# Side-chain replacements in a nanobody against a Listeria DUF4176 protein

The target was a DUF4176 domain-containing protein from Listeria.

Target sequence: MNEDKRNEKNLAIGSVIYLKDTLKKVMIISKKMVREFDGEPVYIDYTGCLYPEGLITNDILVFNQEDISAIIFKGYEDEDEIELAKRMATWENKASVKKLSKEEFRLKIKEESQKKAGKKYEL

Starting nanobody, numbered sequentially rather than by an antibody scheme: QLQLVESGGGLVQAGGSLRLSCTASGSYIKMGWFRQGPGKEREFVAYISSTGGITYYADSVKGRFTISRDNAKNTLYLQMNSLKSEDTAVYYCAAQQNRFTVDNVWGKGTRVTVSS

Here is the predicted structure of the unmutated complex.
Amino acid sequence: MNEDKRNEKNLAIGSVIYLKDTLKKVMIISKKMVREFDGEPVYIDYTGCLYPEGLITNDILVFNQEDISAIIFKGYEDEDEIELAKRMATWENKASVKKLSKEEFRLKIKEESQKKAGKKYEL
Amino acid sequence: QLQLVESGGGLVQAGGSLRLSCTASGSYIKMGWFRQGPGKEREFVAYISSTGGITYYADSVKGRFTISRDNAKNTLYLQMNSLKSEDTAVYYCAAQQNRFTVDNVWGKGTRVTVSS
């Protein structure tokens, strides 16, 4: 029995997509990633890597369902994936953790990186 | 630095056709078209590989739009047929210049208005 989840779509890991603002294909590598910034937990729908390169660099991308412009390939879905999607949907409906936009999440990551590295000249 | 210049936008009746052009001032890996409708976020339309052998289209334009290129002129085209009111948007040419980033080089855009 499915609950109404109007504000949630589910793409399996391994899905290959385009974001609204890039020509580079991206592969989804994680879903509903929770991260803490300054003691506050936040989350994002997806993380991804460059396709076909994978994690050849440290460039892990963050984005939400609404940032996706096209789905090229849907990742493998079996009983395990369906069950994970249900658990994540239940968690999200009960969560007090705030979902950030792609832009907000990127800013938080950038700010955290700058704190750890200290100040550097911009180039 | 790579620069992209679009042209060919205008006002057209539903069911009509338009051809957009984008001239590149340098090298790139692939090029494509995006569009931004009124009050909407920018969305992918189509891309073509650097060799021209591989194309991909958003579902909303598949069968109606054709992307192509002219190697001699370093120019990308978008032939838009059977235009609908929902195709009304600013159309942007974009290029992937670096395989190790998601960043695009963007043109300034050309406006397409489809009247009913």

All structures were computed, and every change in binding reflects how a structure prediction model rated the interface, not a measurement.

1. The first candidate carried aspartate in place of Asn104, in the binder's CDR3 loop, and was predicted to bind worse than the starting design, which remained the incumbent. Asn104 had hydrogen-bonded to the backbone of target Asp21 and Leu23, in a loop. The variant could not be placed reliably, but repulsion between the new carboxylate and Asp21 was a plausible cause.

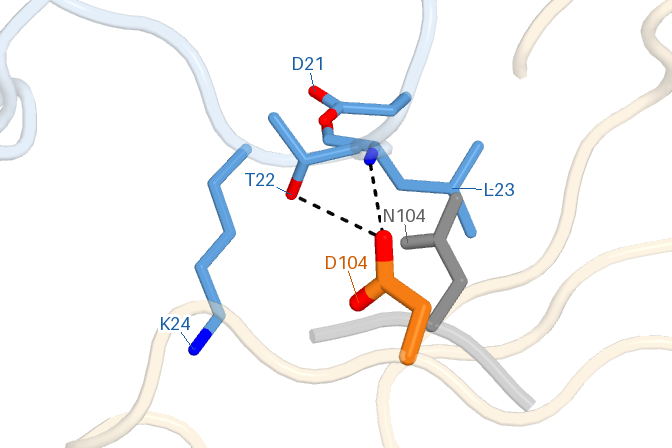
Aspartate in place of Asn104, with the old side chain gray, the new one orange and target residues Asp21 to Lys24 blue. The close-ups each come from a single predicted structure, whose polar contacts are dashed; the text follows the consensus of the predictions, so the two can differ.

2. With alanine in place of Phe100 and serine in place of Thr101, both in CDR3, predicted affinity was far lower. Phe100 had rested against target Ile56, while Thr101 only grazed target Lys24 and Leu50. Lost hydrophobic surface may have mattered, but no dependable pose emerged, and neither replacement was tested alone.

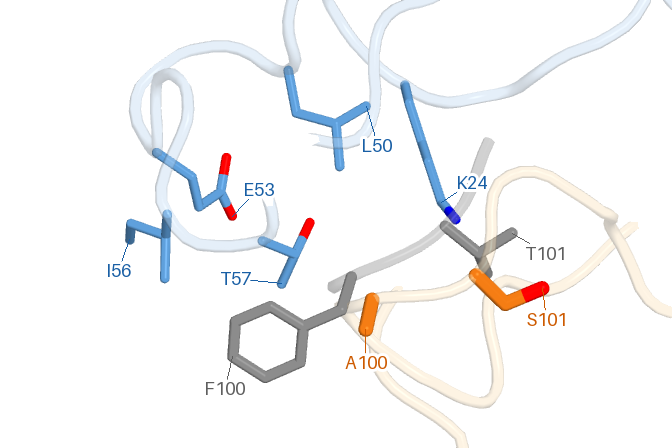
Alanine in place of Phe100 and serine in place of Thr101, near target Lys24, Leu50 and Ile56.

3. Isoleucine in place of Lys30, arginine in place of Met31 and isoleucine in place of Ala94 were together strongly disfavored by the calculation. All three original residues had touched target Leu23, Met31 only faintly, and Lys30 in CDR1 had hydrogen-bonded to its backbone. Losing that bond or crowding the leucine could have contributed, though the new geometry was uncertain.

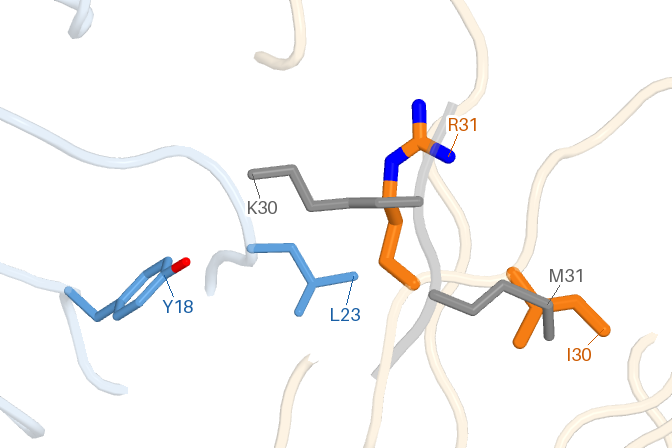
Isoleucine in place of Lys30 and arginine in place of Met31, overlaid on the earlier pose beside target Tyr18 and Leu23.

4. A CDR3 candidate combined tryptophan in place of Gln96, histidine in place of Arg99 and isoleucine in place of Asn104. It was far inferior by the score. The original residues had lined the target loop from Asp21 to Lys24, with Arg99 and Asn104 supplying hydrogen bonds. Added bulk perhaps obstructed this approach, but the model offered no trustworthy arrangement.

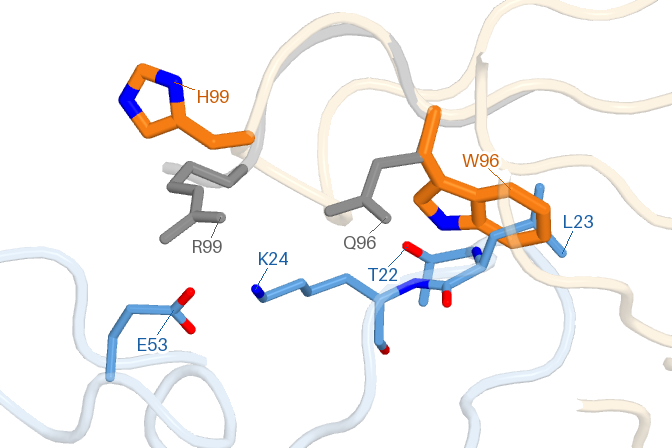
Histidine in place of Arg99 and tryptophan in place of Gln96, overlaid on the earlier pose near target Leu23, Lys24 and Glu53.

5. Asparagine in place of Arg99 left predicted affinity about the same and was not kept. A backbone hydrogen bond to target Lys24 gave way to glancing contacts, and binder Tyr56, Ala94 and Val102 each lost an interaction. The contacts did not explain why these losses cost so little.

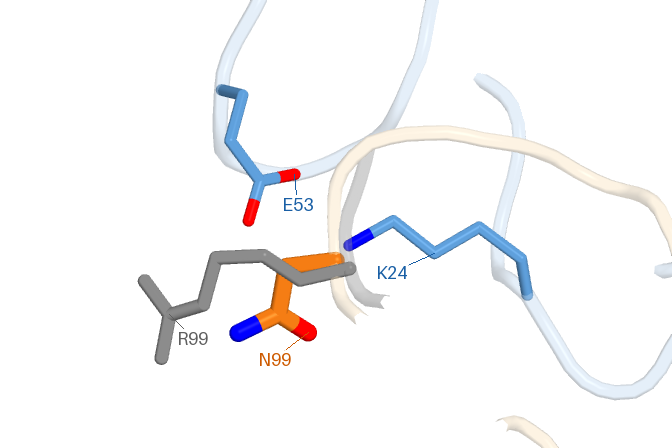
Asparagine in place of Arg99, with target Lys24 and Glu53.

6. Glycine in place of Asn104 was roughly neutral by the score, so the incumbent stayed. Glycine made no persistent target contact, giving up the hydrogen bonds to target Asp21 and Leu23. Those bonds thus appeared dispensable, suggesting that aspartate had suffered mainly from the charge it introduced.

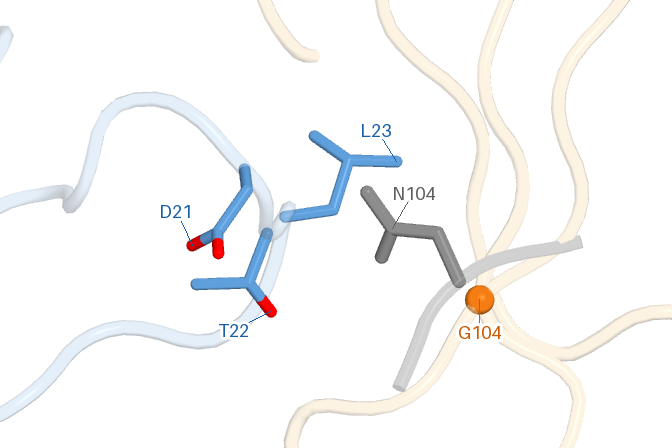
Glycine in place of Asn104, beside target Asp21, Thr22 and Leu23.

7. Isoleucine in place of Met31, with histidine in place of Gln96, was predicted to bind better, and this candidate became the incumbent. His96 packed against target Lys24, which glutamine had only brushed, while position 31 stayed marginal. Elsewhere, binder Arg42 gained a salt bridge to target Asp21, and binder Phe44 and Tyr47 met target Leu23. Binder Tyr56 lost its hold on target Ile71 and Ile72, as did binder Phe34 on target Thr22. The interface seemed to settle around Leu23, although neither replacement could be credited separately.

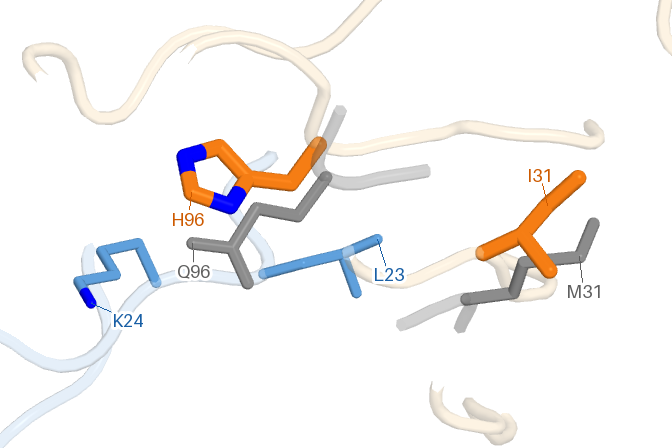
Histidine in place of Gln96 and isoleucine in place of Met31, with target Leu23 and Lys24.

8. The next candidate had tryptophan in place of Tyr47, at the edge of CDR2, and isoleucine in place of Phe100. The calculation disfavored it. Trp47 preserved the contact with target Leu23, whereas Ile100 lost the packing on target Ile56 and only skimmed target Leu50 and Thr57. Either the larger ring or isoleucine's branched shape might have fitted poorly.

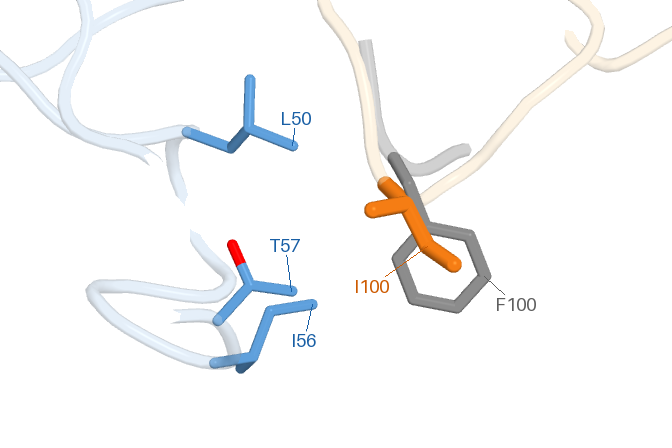
Isoleucine in place of Phe100, near target Leu50, Ile56 and Thr57.

9. Leucine in place of Asn104 was predicted to destabilize the complex severely. The incumbent's asparagine had hydrogen-bonded to the backbone of target Asp21, and the variant had no reliable pose. Since glycine had been tolerated, the likelier problem was a bulky nonpolar group pressed against polar backbone.

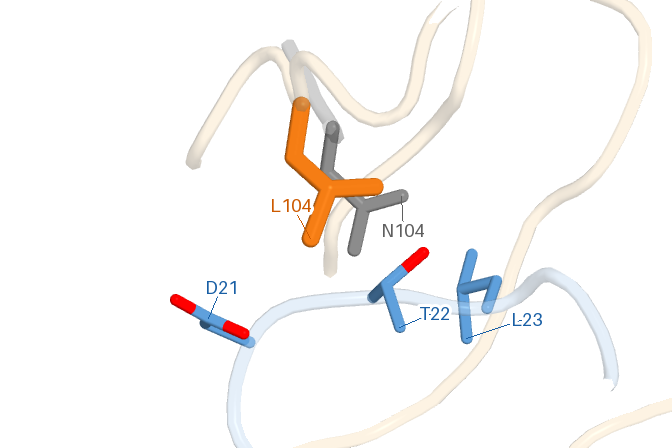
Leucine in place of Asn104, beside target Asp21, Thr22 and Leu23.

10. Tryptophan in place of Val102, in CDR3, lowered predicted affinity sharply. Valine had nestled among target Thr22, Lys24 and Leu61, where the loop met a strand. An indole was probably too large for that space, though the model could not position this candidate with confidence.

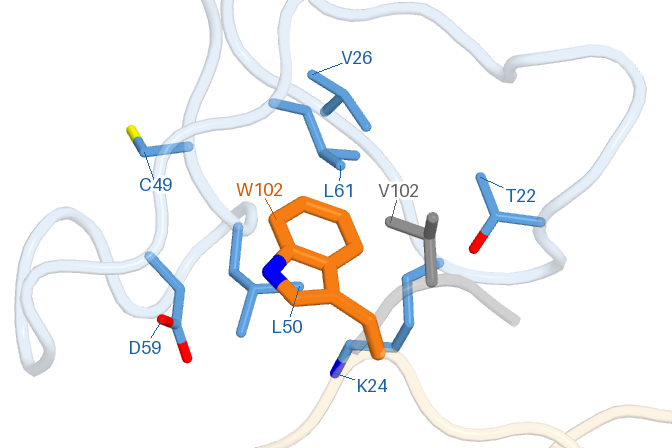
Tryptophan in place of Val102, among target Thr22, Lys24, Leu50 and Leu61.

11. With tyrosine in place of His96, the nanobody was predicted to bind far worse. Histidine had lain against target Lys24, and tyrosine reached both Lys24 and Leu23. The contacts did not account for the drop, a reminder that touching more of the target need not mean fitting it better.

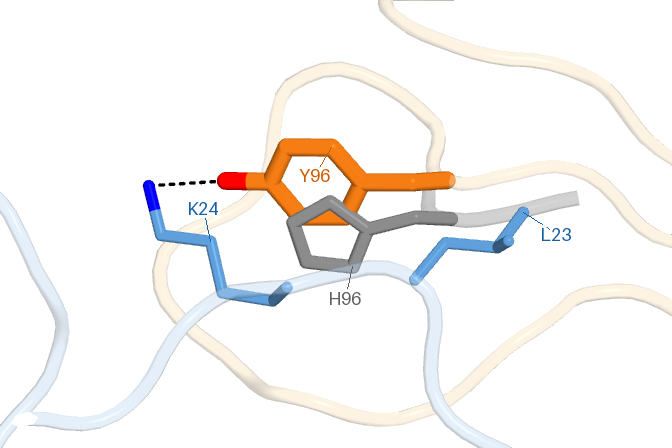
Tyrosine in place of His96, with target Leu23 and Lys24.

12. Tyrosine in place of Gly32, just after CDR1, was heavily disfavored. Even without a side chain, this residue had lightly touched target Leu23. The variant's placement was unresolved, but a ring here plausibly filled space that the leucine needed.

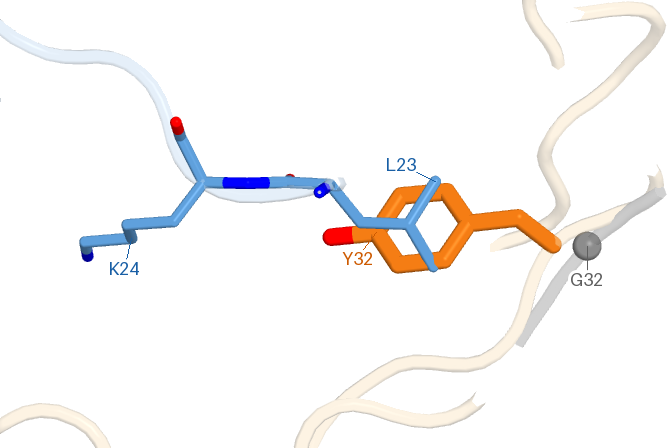
Tyrosine in place of Gly32, overlaid on the earlier pose beside target Leu23 and Lys24.

13. Isoleucine in place of Val102 was predicted to stabilize the complex and was carried forward. It retained valine's contacts with target Thr22, Lys24 and Leu61 and added target Leu50, while binder Arg42 gained packing against target Asp21. One extra carbon apparently filled a small hydrophobic recess that could not accommodate tryptophan.

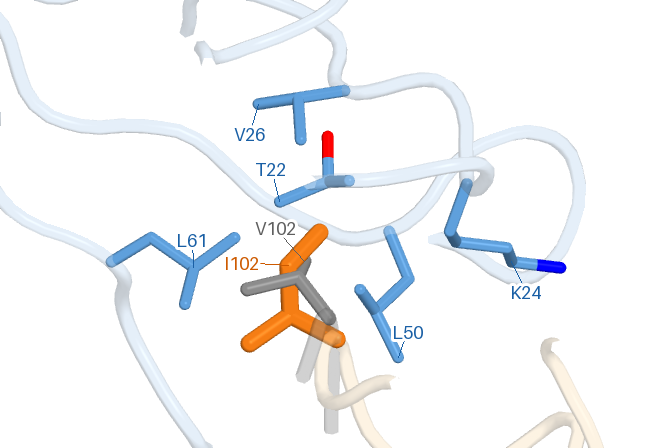
Isoleucine in place of Val102, among target Thr22, Lys24, Leu50 and Leu61.

14. Leucine in place of Ile31 and tyrosine in place of Ile102 gave a candidate far inferior to the new incumbent by the score. Ile31 had scarcely reached target Leu23, whereas Ile102 had occupied the recess by target Leu50 and Leu61. No convincing pose was found. The tryptophan result pointed toward aromatic bulk as the cause, without excluding Leu31.

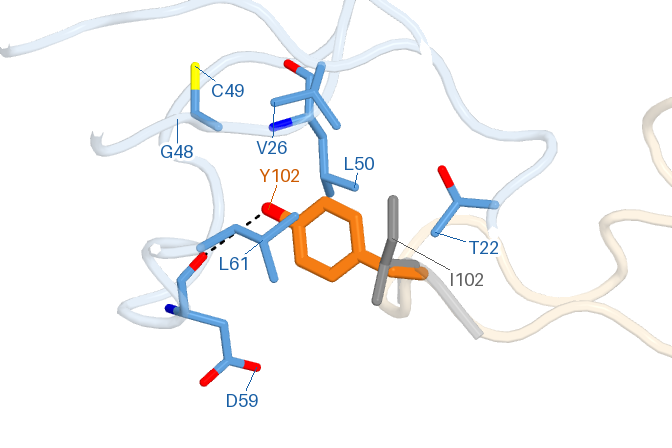
Tyrosine in place of Ile102, near target Thr22, Val26, Leu50 and Leu61.

15. For asparagine in place of His96 together with valine in place of Ile102, predicted affinity was much lower. Both original side chains had leaned on target Lys24, and the new contacts could not be assigned. Valine undid the earlier gain, and the smaller asparagine may have further loosened the packing around that lysine.

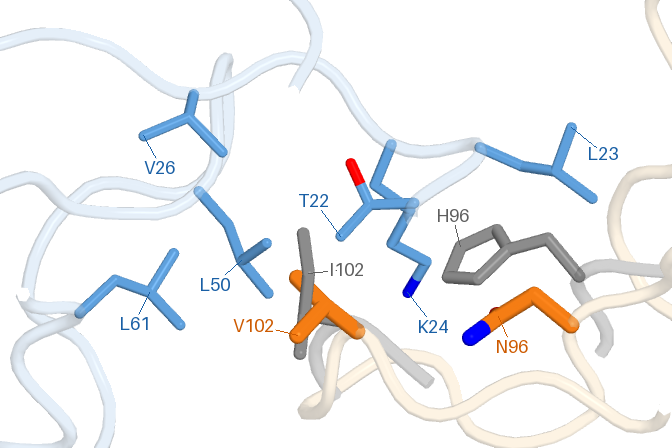
Valine in place of Ile102 and asparagine in place of His96, near target Lys24, Leu50 and Leu61.

16. Phenylalanine in place of Tyr47, threonine in place of Ser49 in CDR2 and leucine in place of Phe100 came together. The calculation favored this candidate, which became the incumbent. Phe47 still met target Leu23 but lacked the hydrogen bond tyrosine had by then formed with target Tyr18. Position 49 made no lasting target contact before or after. Leu100 exchanged packing on target Ile56 and Thr57 for light touches on target Leu50, Glu53 and Ile56. These contacts left the gain unexplained, and no replacement was isolated.

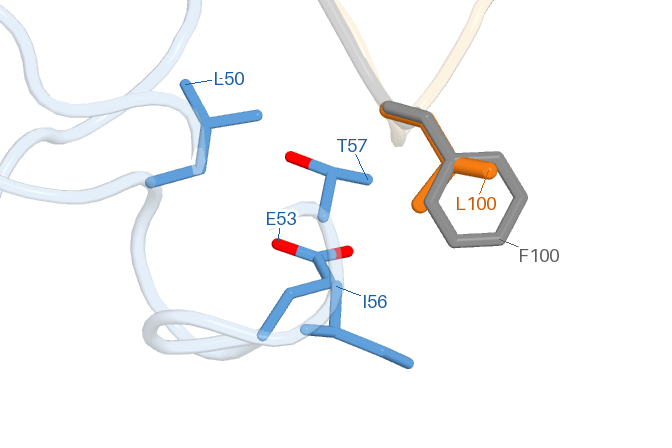
Leucine in place of Phe100, with target Leu50, Glu53, Ile56 and Thr57.

17. Phenylalanine in place of Tyr56, just past the CDR2 loop, and glycine in place of Arg99 yielded a nanobody predicted to bind worse. Position 56 lost a faint contact with target Ile72. Position 99 lost both its backbone hydrogen bond to target Lys24 and a salt bridge to target Glu53. That bridge had been absent from the starting design, perhaps explaining why asparagine was tolerated there, though glycine's flexibility or Phe56 could also have contributed.

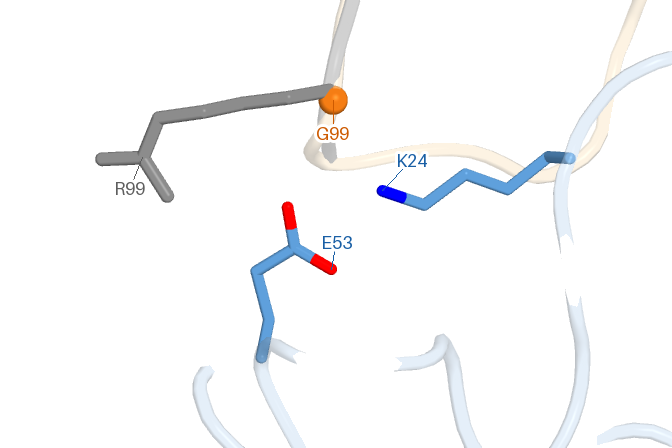
Glycine in place of Arg99, with target Lys24 and Glu53.

18. Aspartate in place of Asn104, now tried on the current incumbent, was strongly disfavored. Asparagine had hydrogen-bonded to the backbone of target Asp21 and rested on target Leu23. Again the variant could not be docked with confidence, consistent with a negative charge being unwelcome near Asp21 in either background.

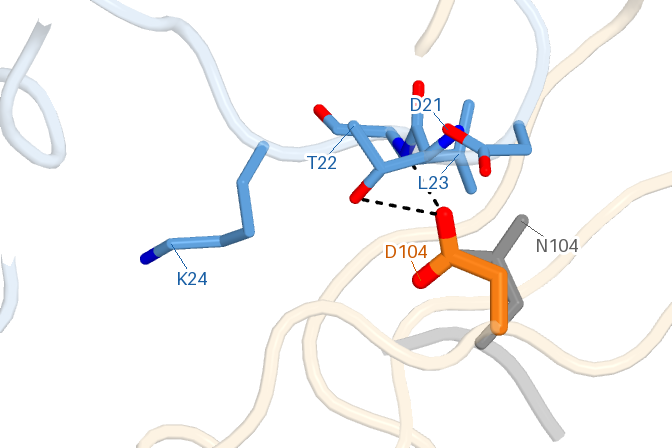
Aspartate in place of Asn104, alongside target residues Asp21 to Lys24.

The best design overall was candidate 16, which carried Ile31, Phe47, Thr49, His96, Leu100 and Ile102. It was predicted to bind far better than the start, with moderate confidence in the modelled interface.

Final sequence: QLQLVESGGGLVQAGGSLRLSCTASGSYIKIGWFRQGPGKEREFVAFITSTGGITYYADSVKGRFTISRDNAKNTLYLQMNSLKSEDTAVYYCAAHQNRLTIDNVWGKGTRVTVSS

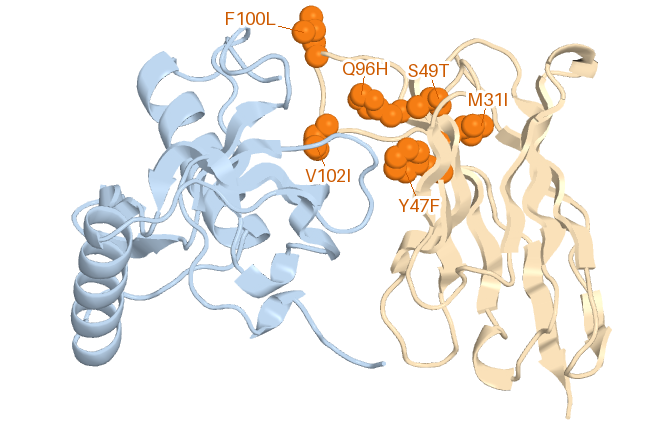
The whole final complex, with the target pale blue, the binder pale orange and side chains that differ from the start as orange spheres.

The predictions favored a binder that enclosed the target loop from Lys20 to Lys24. Target Leu23 was central, surrounded by binder Lys30 and the aromatic Phe34, Phe44 and Phe47, with Lys30 also hydrogen-bonding to its backbone and to target Tyr18. Complementary charges bordered this core: binder Glu41, Arg42 and Arg99 paired with target Lys20, Asp21 and Glu53, respectively, and binder Trp106 lay against Asp21. Several of these framework positions were never varied, so their importance was inferred from contacts alone.

In CDR3, the clearest preference was for a medium-sized aliphatic side chain at 102, with isoleucine ahead of valine. The predictions also favored histidine over tyrosine at 96 and a small neutral residue, asparagine or glycine, at 104. Arginine at 99 and leucine at 100 had support only from combined replacements. The choices to avoid, by these calculations, were large aromatics at binder positions 32, 96 and 102, and negative charge or hydrophobic bulk at 104.